How does a small helical protein get a grip on a patch of strands and loops where aromatic rings sit beside long, positively charged side chains? The rings call for nonpolar partners, while the charges and exposed backbone need water or hydrogen bonds. That is the problem posed by this site on a peptidoglycan binding-like domain-containing protein from Streptomyces. Every structure and binding outcome described here is a computational prediction, not a measurement.

The target sequence, possibly one domain of the full protein: MSVKRALVALAACTALGLTALSTSPASASISQGYIFGTGTITDDWGDEGPLWAGGKYQISNAVGLWQYVLWAEGAREQNGTAYDYADIDCDFGANTTYATKKLQARWGLEADGVVGSKTFSIADNHLRGSTGKVYYFGKARAVTFVRSSGGAYRFENPEAGVGSNLWETAIYDPFATCFVPGG

The starting minibinder: QSAEQNKYLNEIAEIVKSGSTSKEDVKKVADLLKKLKKSGMSNNEIVTQILKRAGRPDDYLPLLAKLLYAQ

The two are predicted to dock like this:
Amino acid sequence: MSVKRALVALAACTALGLTALSTSPASASISQGYIFGTGTITDDWGDEGPLWAGGKYQISNAVGLWQYVLWAEGAREQNGTAYDYADIDCDFGANTTYATKKLQARWGLEADGVVGSKTFSIADNHLRGSTGKVYYFGKARAVTFVRSSGGAYRFENPEAGVGSNLWETAIYDPFATCFVPGG
Amino acid sequence: QSAEQNKYLNEIAEIVKSGSTSKEDVKKVADLLKKLKKSGMSNNEIVTQILKRAGRPDDYLPLLAKLLYAQ
């Protein structure tokens, strides 16, 4: 059940699964090494994260994917404007923390700046498509991701730009840093 | 959804289900999307409701996104 369905009928599943079970799915996601989903697209990210400033994965392609979500949502930055494309830099810094808190508040979540399973589970309700191209429908724009047949999520390299078809896997491991040499 | 929102959603969904990309149908979808946004529906809610009614024709998603965000 997606989070939106949860607003209607979910109580049972969330209580039962409270992210309870919760500790396991999040752990499994990280042990896979990348943002991953093989089931119904709108439930693909329920075990992802956590990502936050100062965390183990602060600099990673997984952060790059989340920053594309912030850009799609036009989340408010510290300077009061919408999160822009240049902010997609795979570094969960102060601007990304601020924008994450604003988006969490918009979504009725605790605005803690930590992108855990609850935050990812609302975000994935915005995904549409199937294996191959997956579209995130945000408040400001749609963003295209790729979900491989094996379930790995990819985003376009922001240095190459949207339309480049240069895809980066949303890897948690900081040594595989997106678009930063030596990584 | 209001009765008016449902009417617009149903009209869009029939076009999406048909797969039509005719000039007239594209313009009609664009106009109806504008009305739905003005009525207070979020983009995600609009897409959700259209796809629920139209049966998830994935090949229409790029055009739907283009029209939805062209406002």

The binder has 71 residues, so any higher number below belongs to the target. From binder helix 3, V47 and L51 lie against the target's R128, while N44 and T48 hydrogen-bond to it. From helix 4, L61, A65, L68 and Y69 gather around the target's F137. Each variant is made from, and compared with, the best design so far, called the working design.

The first variant changes N to R at position 44, R to E at position 56 and L to I at position 68. N44 touches H126 as well as bonding to R128, R56 grazes G129, and L68 rests on F137. Predicted affinity is far lower, and the binder finds no reliable placement. An arginine beside the target's R128 may be repelled, though the other mutations could share the blame.

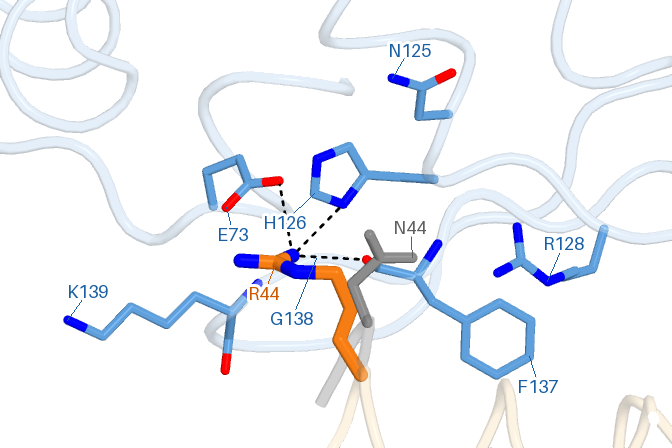
N to R at position 44 near target H126 and R128, with the old side chain gray, the new one orange and target residues blue. These views use one predicted model apiece and draw its polar contacts as dashes; the description keeps to bonds found in a majority of the models.

Next come V to I at position 47, L to G at position 51 and L to W at position 61. All three original residues touch R128; V47 also meets F137, and L61 both Y135 and F137. The modelled interface deteriorates. I47 keeps its partners, but G51 loses R128 and W61 loses Y135, while N44's hydrogen bond and L68's contact with F137 disappear. Redistributing bulk this way probably disturbs the seating of both helices.

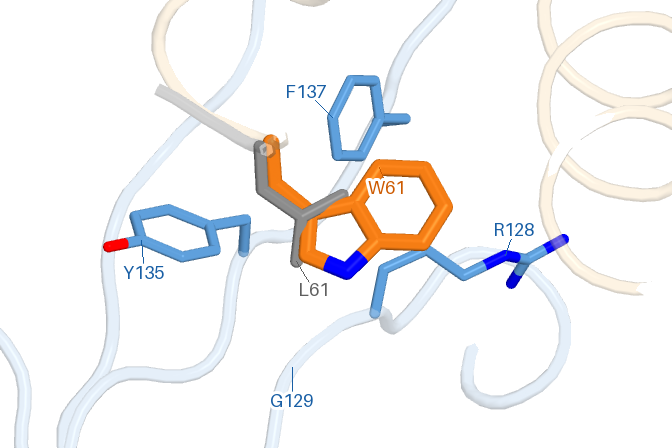
L to W at position 61, with target R128, G129, Y135 and F137.

Another variant combines L to V at position 51, D to Q at position 58, L to K at position 61 and Y to L at position 69. Both leucines lie against R128, and D58 touches G129 and hydrogen-bonds to S130. Y69 spreads over F137, G138, A140, R141 and A142, bonding to the G138 backbone. The combination is predicted to bind far worse, with no dependable bound structure. A charged lysine between R128 and the aromatic rings is one plausible cause.

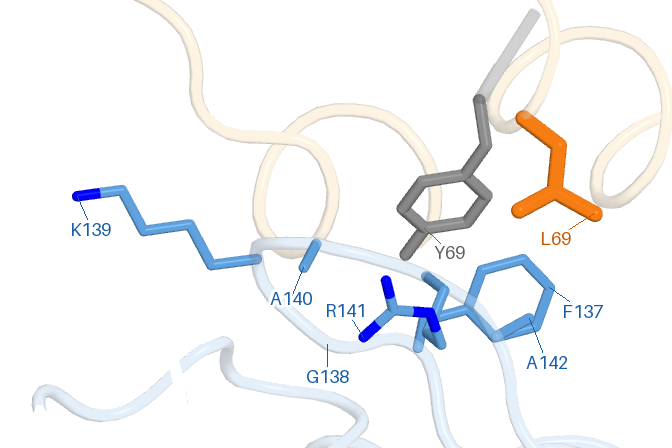
Y to L at position 69, overlaid on the earlier design's pose beside target F137 through A142.

Still from the starting sequence, R to E at position 56 is joined by P to V at position 62 and Y to W at position 69. R56 skims G129, P62 sits on Y135, and Y69 lines the loop after F137. These mutations are predicted to diminish binding sharply, leaving the docking uncertain. Tryptophan may be unable to reproduce tyrosine's fit, but its effect is not isolated.

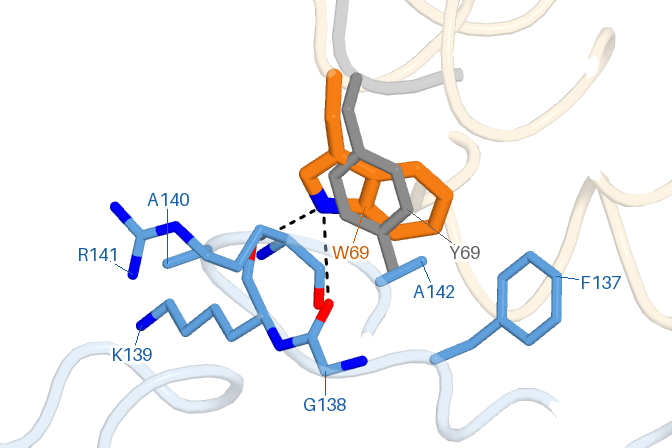
Y to W at position 69, with target F137 through A142.

A single mutation, Y to S at position 69, takes away the ring that lies along that loop and bonds to G138. Predicted affinity is higher, and this becomes the working design. S69 touches R141 and hydrogen-bonds to the A142 backbone. Elsewhere, N43 gains a bond to the G138 backbone and A65 reaches Y135, while D58 lets go of G129 and S130. The small hydroxyl side chain seems to let the binder settle differently.

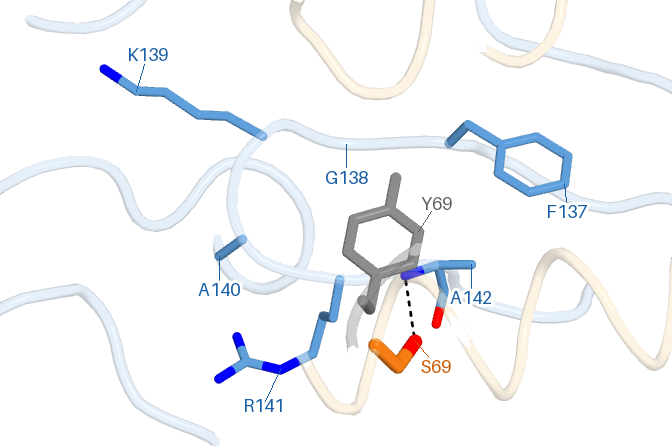
Y to S at position 69, with target residues including G138, R141 and A142.

The following variant makes N to P at position 43, D to E at position 59 and S to Y at position 69. N43 bonds to the backbone of G138 and K139, D59 has no lasting target contact, and S69 holds R141 and A142. The modelled interface improves, and all three mutations carry forward. Y69 recovers its former contacts, P43 only brushes the loop, E59 stays off the target, and A65 loses Y135. With tyrosine back, the advantage over the start must come from P43, E59 or both. The contacts don't explain it, although proline might steady the beginning of helix 3.

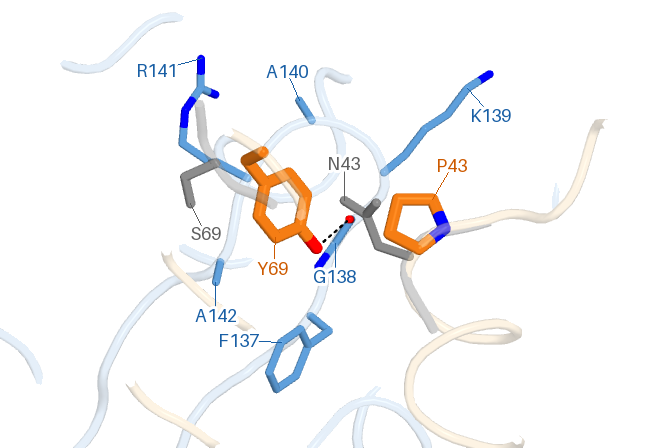
S to Y at position 69 and N to P at position 43, with target F137 through A142.

Now P to R at position 43 accompanies N to D at position 44, P to A at position 62 and L to N at position 63. P43 brushes G138 and K139, N44 engages H126 and R128, P62 meets Y135, and L63 has no regular target partner. This variant is predicted to bind much worse, and no convincing complex emerges. Arginine near the target's K139, or reduced packing on Y135, could contribute.

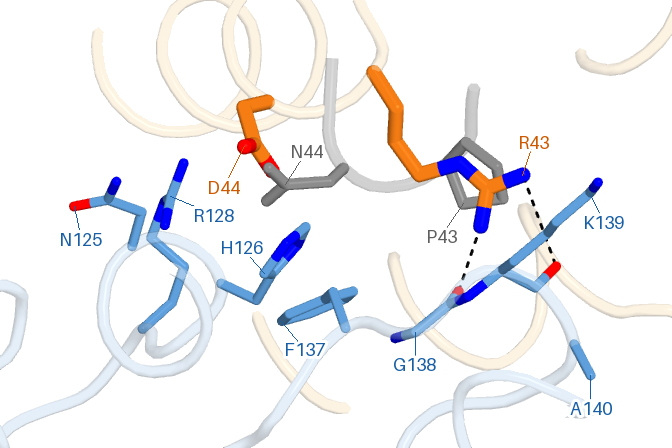
N to D at position 44 and P to R at position 43, near target H126, R128 and K139.

V to L at position 47 adds one carbon to a side chain touching R128 and F137. Computed affinity is far lower. Leucine touches the same two residues, so the contacts alone offer no explanation. Perhaps the space suits compact valine, and a longer side chain strains the fit.

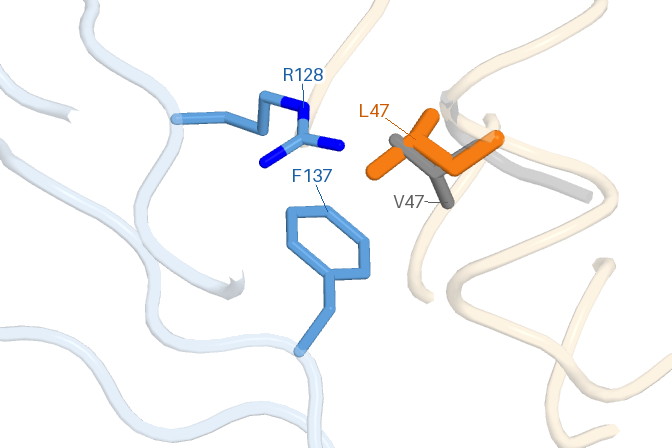
V to L at position 47, with target R128 and F137.

The next set is N to T at position 44, A to M at position 65 and Y to W at position 69. N44 meets H126 and R128, A65 lies on F137, and Y69 covers the adjoining loop. The modelled interface deteriorates severely, with no well-defined binding position. Methionine and tryptophan may together crowd F137.

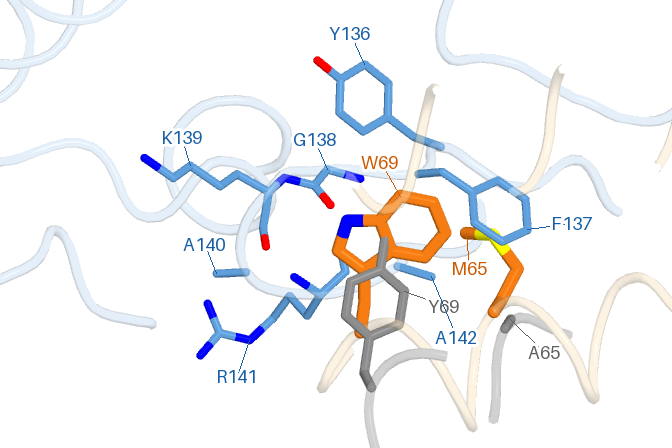
Y to W at position 69 and A to M at position 65, overlaid on the earlier pose beside target Y136 through A142.

V to I at position 29, P to N at position 43 and Q to E at position 49 are tried together. Of the old residues, only P43 reaches the target, lightly, at G138 and K139. The trio is predicted to diminish binding greatly. N43 makes the same glancing contact, and I29 and E49 make no steady ones. The cause is not visible at the interface and may lie in the binder's own fold.

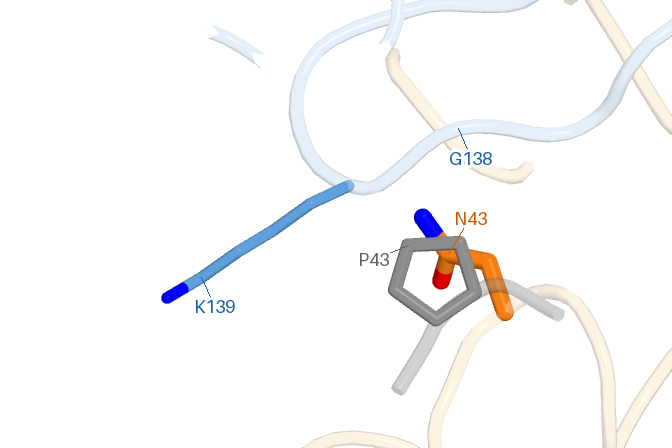
P to N at position 43, with target G138 and K139.

L to F at position 61 puts a ring where leucine spans R128, Y135 and F137. The variant is predicted to bind worse. F61 keeps R128 and Y135 and picks up G129, but loses F137. Tryptophan here also lost one of the target's rings, which suggests that leucine's shape is better at reaching both.

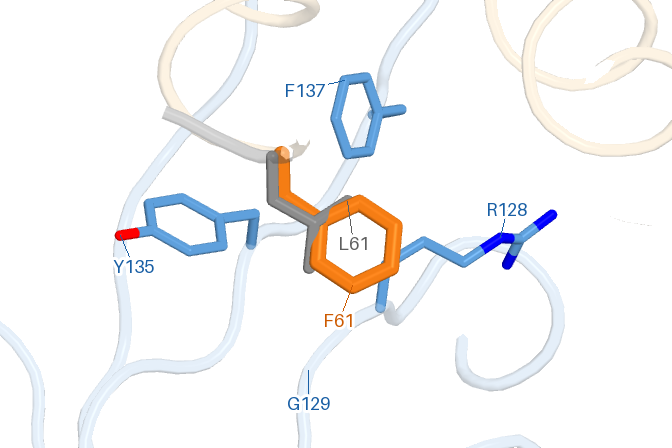
L to F at position 61, with target R128, G129, Y135 and F137.

P to H at position 57 alters a binder loop residue with no persistent target contact. Predicted affinity is essentially unchanged, and the working design keeps its proline. Histidine also stays clear of the target, which probably explains the indifference.

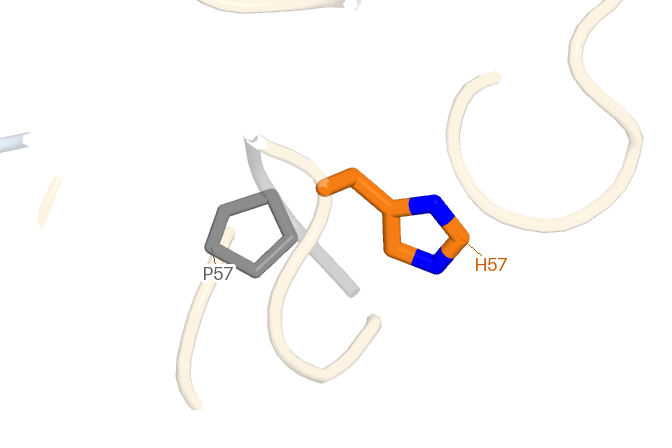
P to H at position 57, with no target residue close enough to draw.

A broader variant brings N to Q at position 44, D to E at position 58, L to P at position 61 and L to A at position 68. N44 engages H126 and R128, D58 now only grazes G129 and S130, and both leucines touch F137. Expected affinity is much lower, and the binder cannot be placed with confidence. Proline may distort helix 4, and losing both leucines likely strips nonpolar cover from F137.

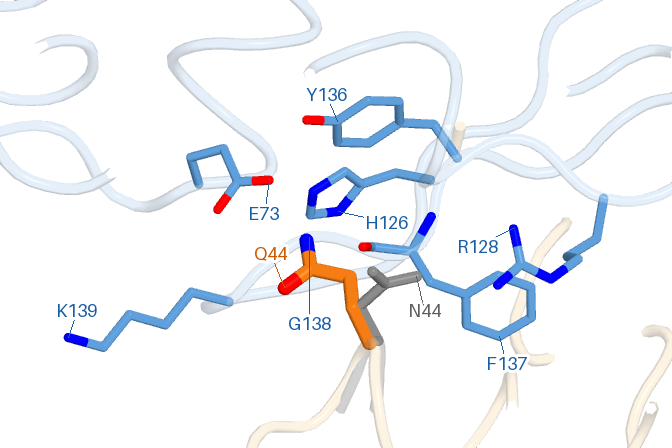
N to Q at position 44, overlaid on the earlier pose near target H126, R128 and F137.

Then come V to I at position 29, L to Y at position 51, R to E at position 56 and Y to F at position 60. Among the old residues, only L51 has a steady target partner, R128. The set is predicted to boost binding, and all four mutations enter the working design. Y51 still lies on R128, and the other three remain off the target. A65 regains Y135, while N44 loses its bond to R128 and Y69 stops packing against G138, though its hydrogen bond remains. An aromatic ring can pair well with arginine, and E56 may suit the site's positive charge, but no mutation can be credited alone. I29 and E56 also appeared in rejected variants, a reminder that a group's result does not condemn each member.

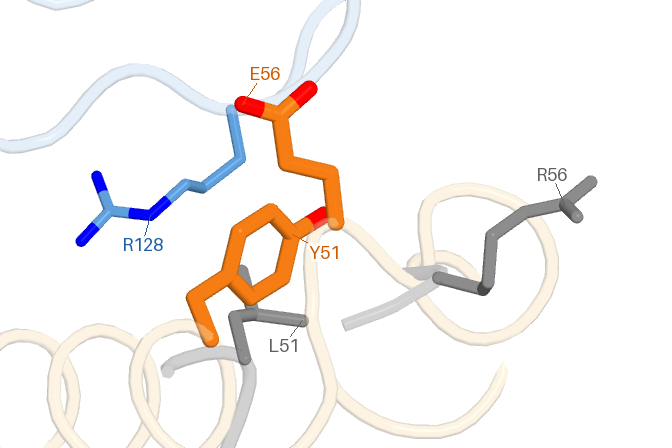
L to Y at position 51 and R to E at position 56, with target R128.

On this background, helix 4 receives L to I at position 64, A to V at position 65 and L to S at position 68. All three old side chains touch F137, and A65 also touches Y135. The variant is predicted to bind far worse, without a trustworthy docked arrangement. Branching close to the backbone at 64 and 65, along with a polar residue at 68, probably spoils the fit around the ring.

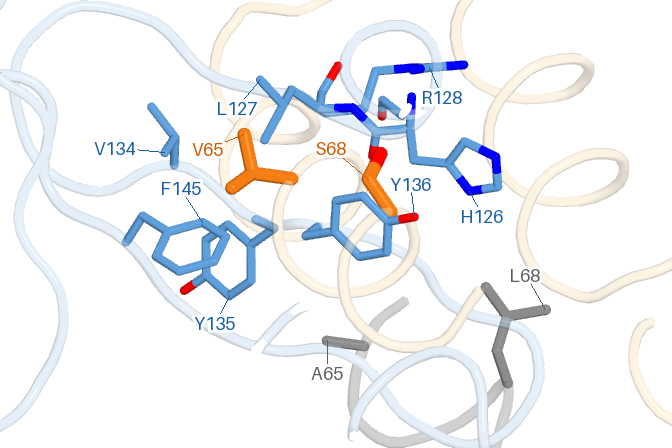
A to V at position 65 and L to S at position 68, overlaid on the earlier pose with target residues including H126, R128 and Y135.

Another combination is T to A at position 48, Y to F at position 51, F to Y at position 60 and L to Y at position 64. T48 hydrogen-bonds to R128, Y51 leans on it, F60 has no steady target contact, and L64 meets F137. The modelled interface deteriorates drastically, and the binder's position becomes uncertain. Losing the threonine hydroxyl and adding bulk beside F137 are both plausible causes.

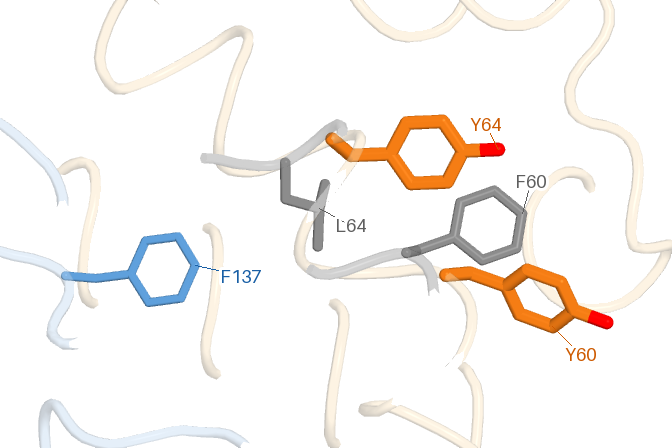
L to Y at position 64 and F to Y at position 60, overlaid on the earlier pose with target F137.

Y to F at position 51 is also tried with L to A at position 64, L to V at position 68 and Y to L at position 69. Y51 contacts R128, the other three contact F137, and Y69 bonds to the G138 backbone. Predicted affinity is far lower, with no credible bound orientation. Shrinking three neighbors of F137 likely leaves it poorly covered; the effect of F51 alone remains unknown.

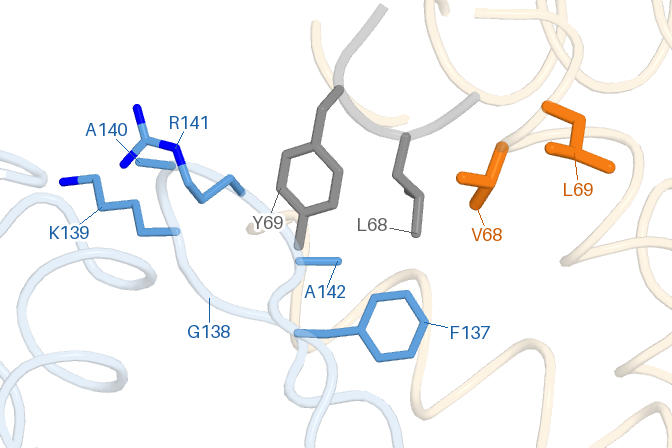
Y to L at position 69 and L to V at position 68, overlaid on the earlier pose beside target F137 through A142.

The best design overall differs from the start by carrying I29, P43, Y51, E56, E59 and F60. It is predicted to bind far better than the starting design, through a confidently modelled interface.

Its sequence: QSAEQNKYLNEIAEIVKSGSTSKEDVKKIADLLKKLKKSGMSPNEIVTQIYKRAGEPDEFLPLLAKLLYAQ

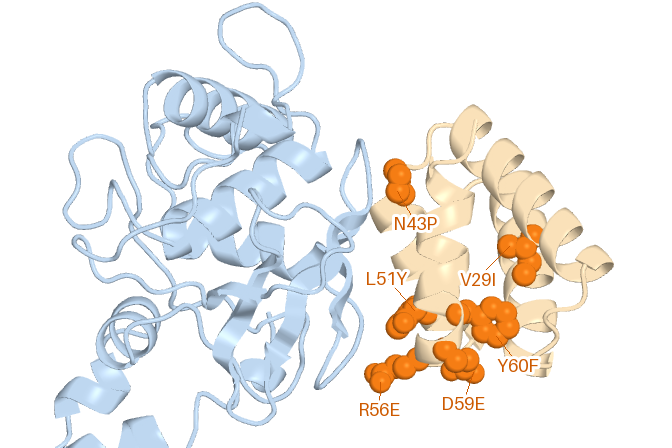
The final complex, with the target pale blue, the binder pale orange and side chains that differ from the start as orange spheres.

The predictions favor a binder that holds the target's R128 and F137 together. Around R128, they favor compact V47, a hydrogen bond from T48 and a large side chain such as tyrosine at 51, with N44 resting on nearby H126. L61 bridges R128, Y135 and F137. Around the two rings they favor close nonpolar packing, from P62, small A65 and leucines at 64 and 68, although the evidence for these comes from grouped mutations. At binder position 69, tyrosine and serine both serve, apparently because each can hydrogen-bond to the target's backbone.

The clearest things to avoid are leucine at 47 and phenylalanine at 61, each of which lowers predicted affinity by itself. More tentatively, the predictions disfavor positive charges beside R128 and K139, leucine or tryptophan at 69, and combinations that crowd or hollow out the nonpolar surface around F137.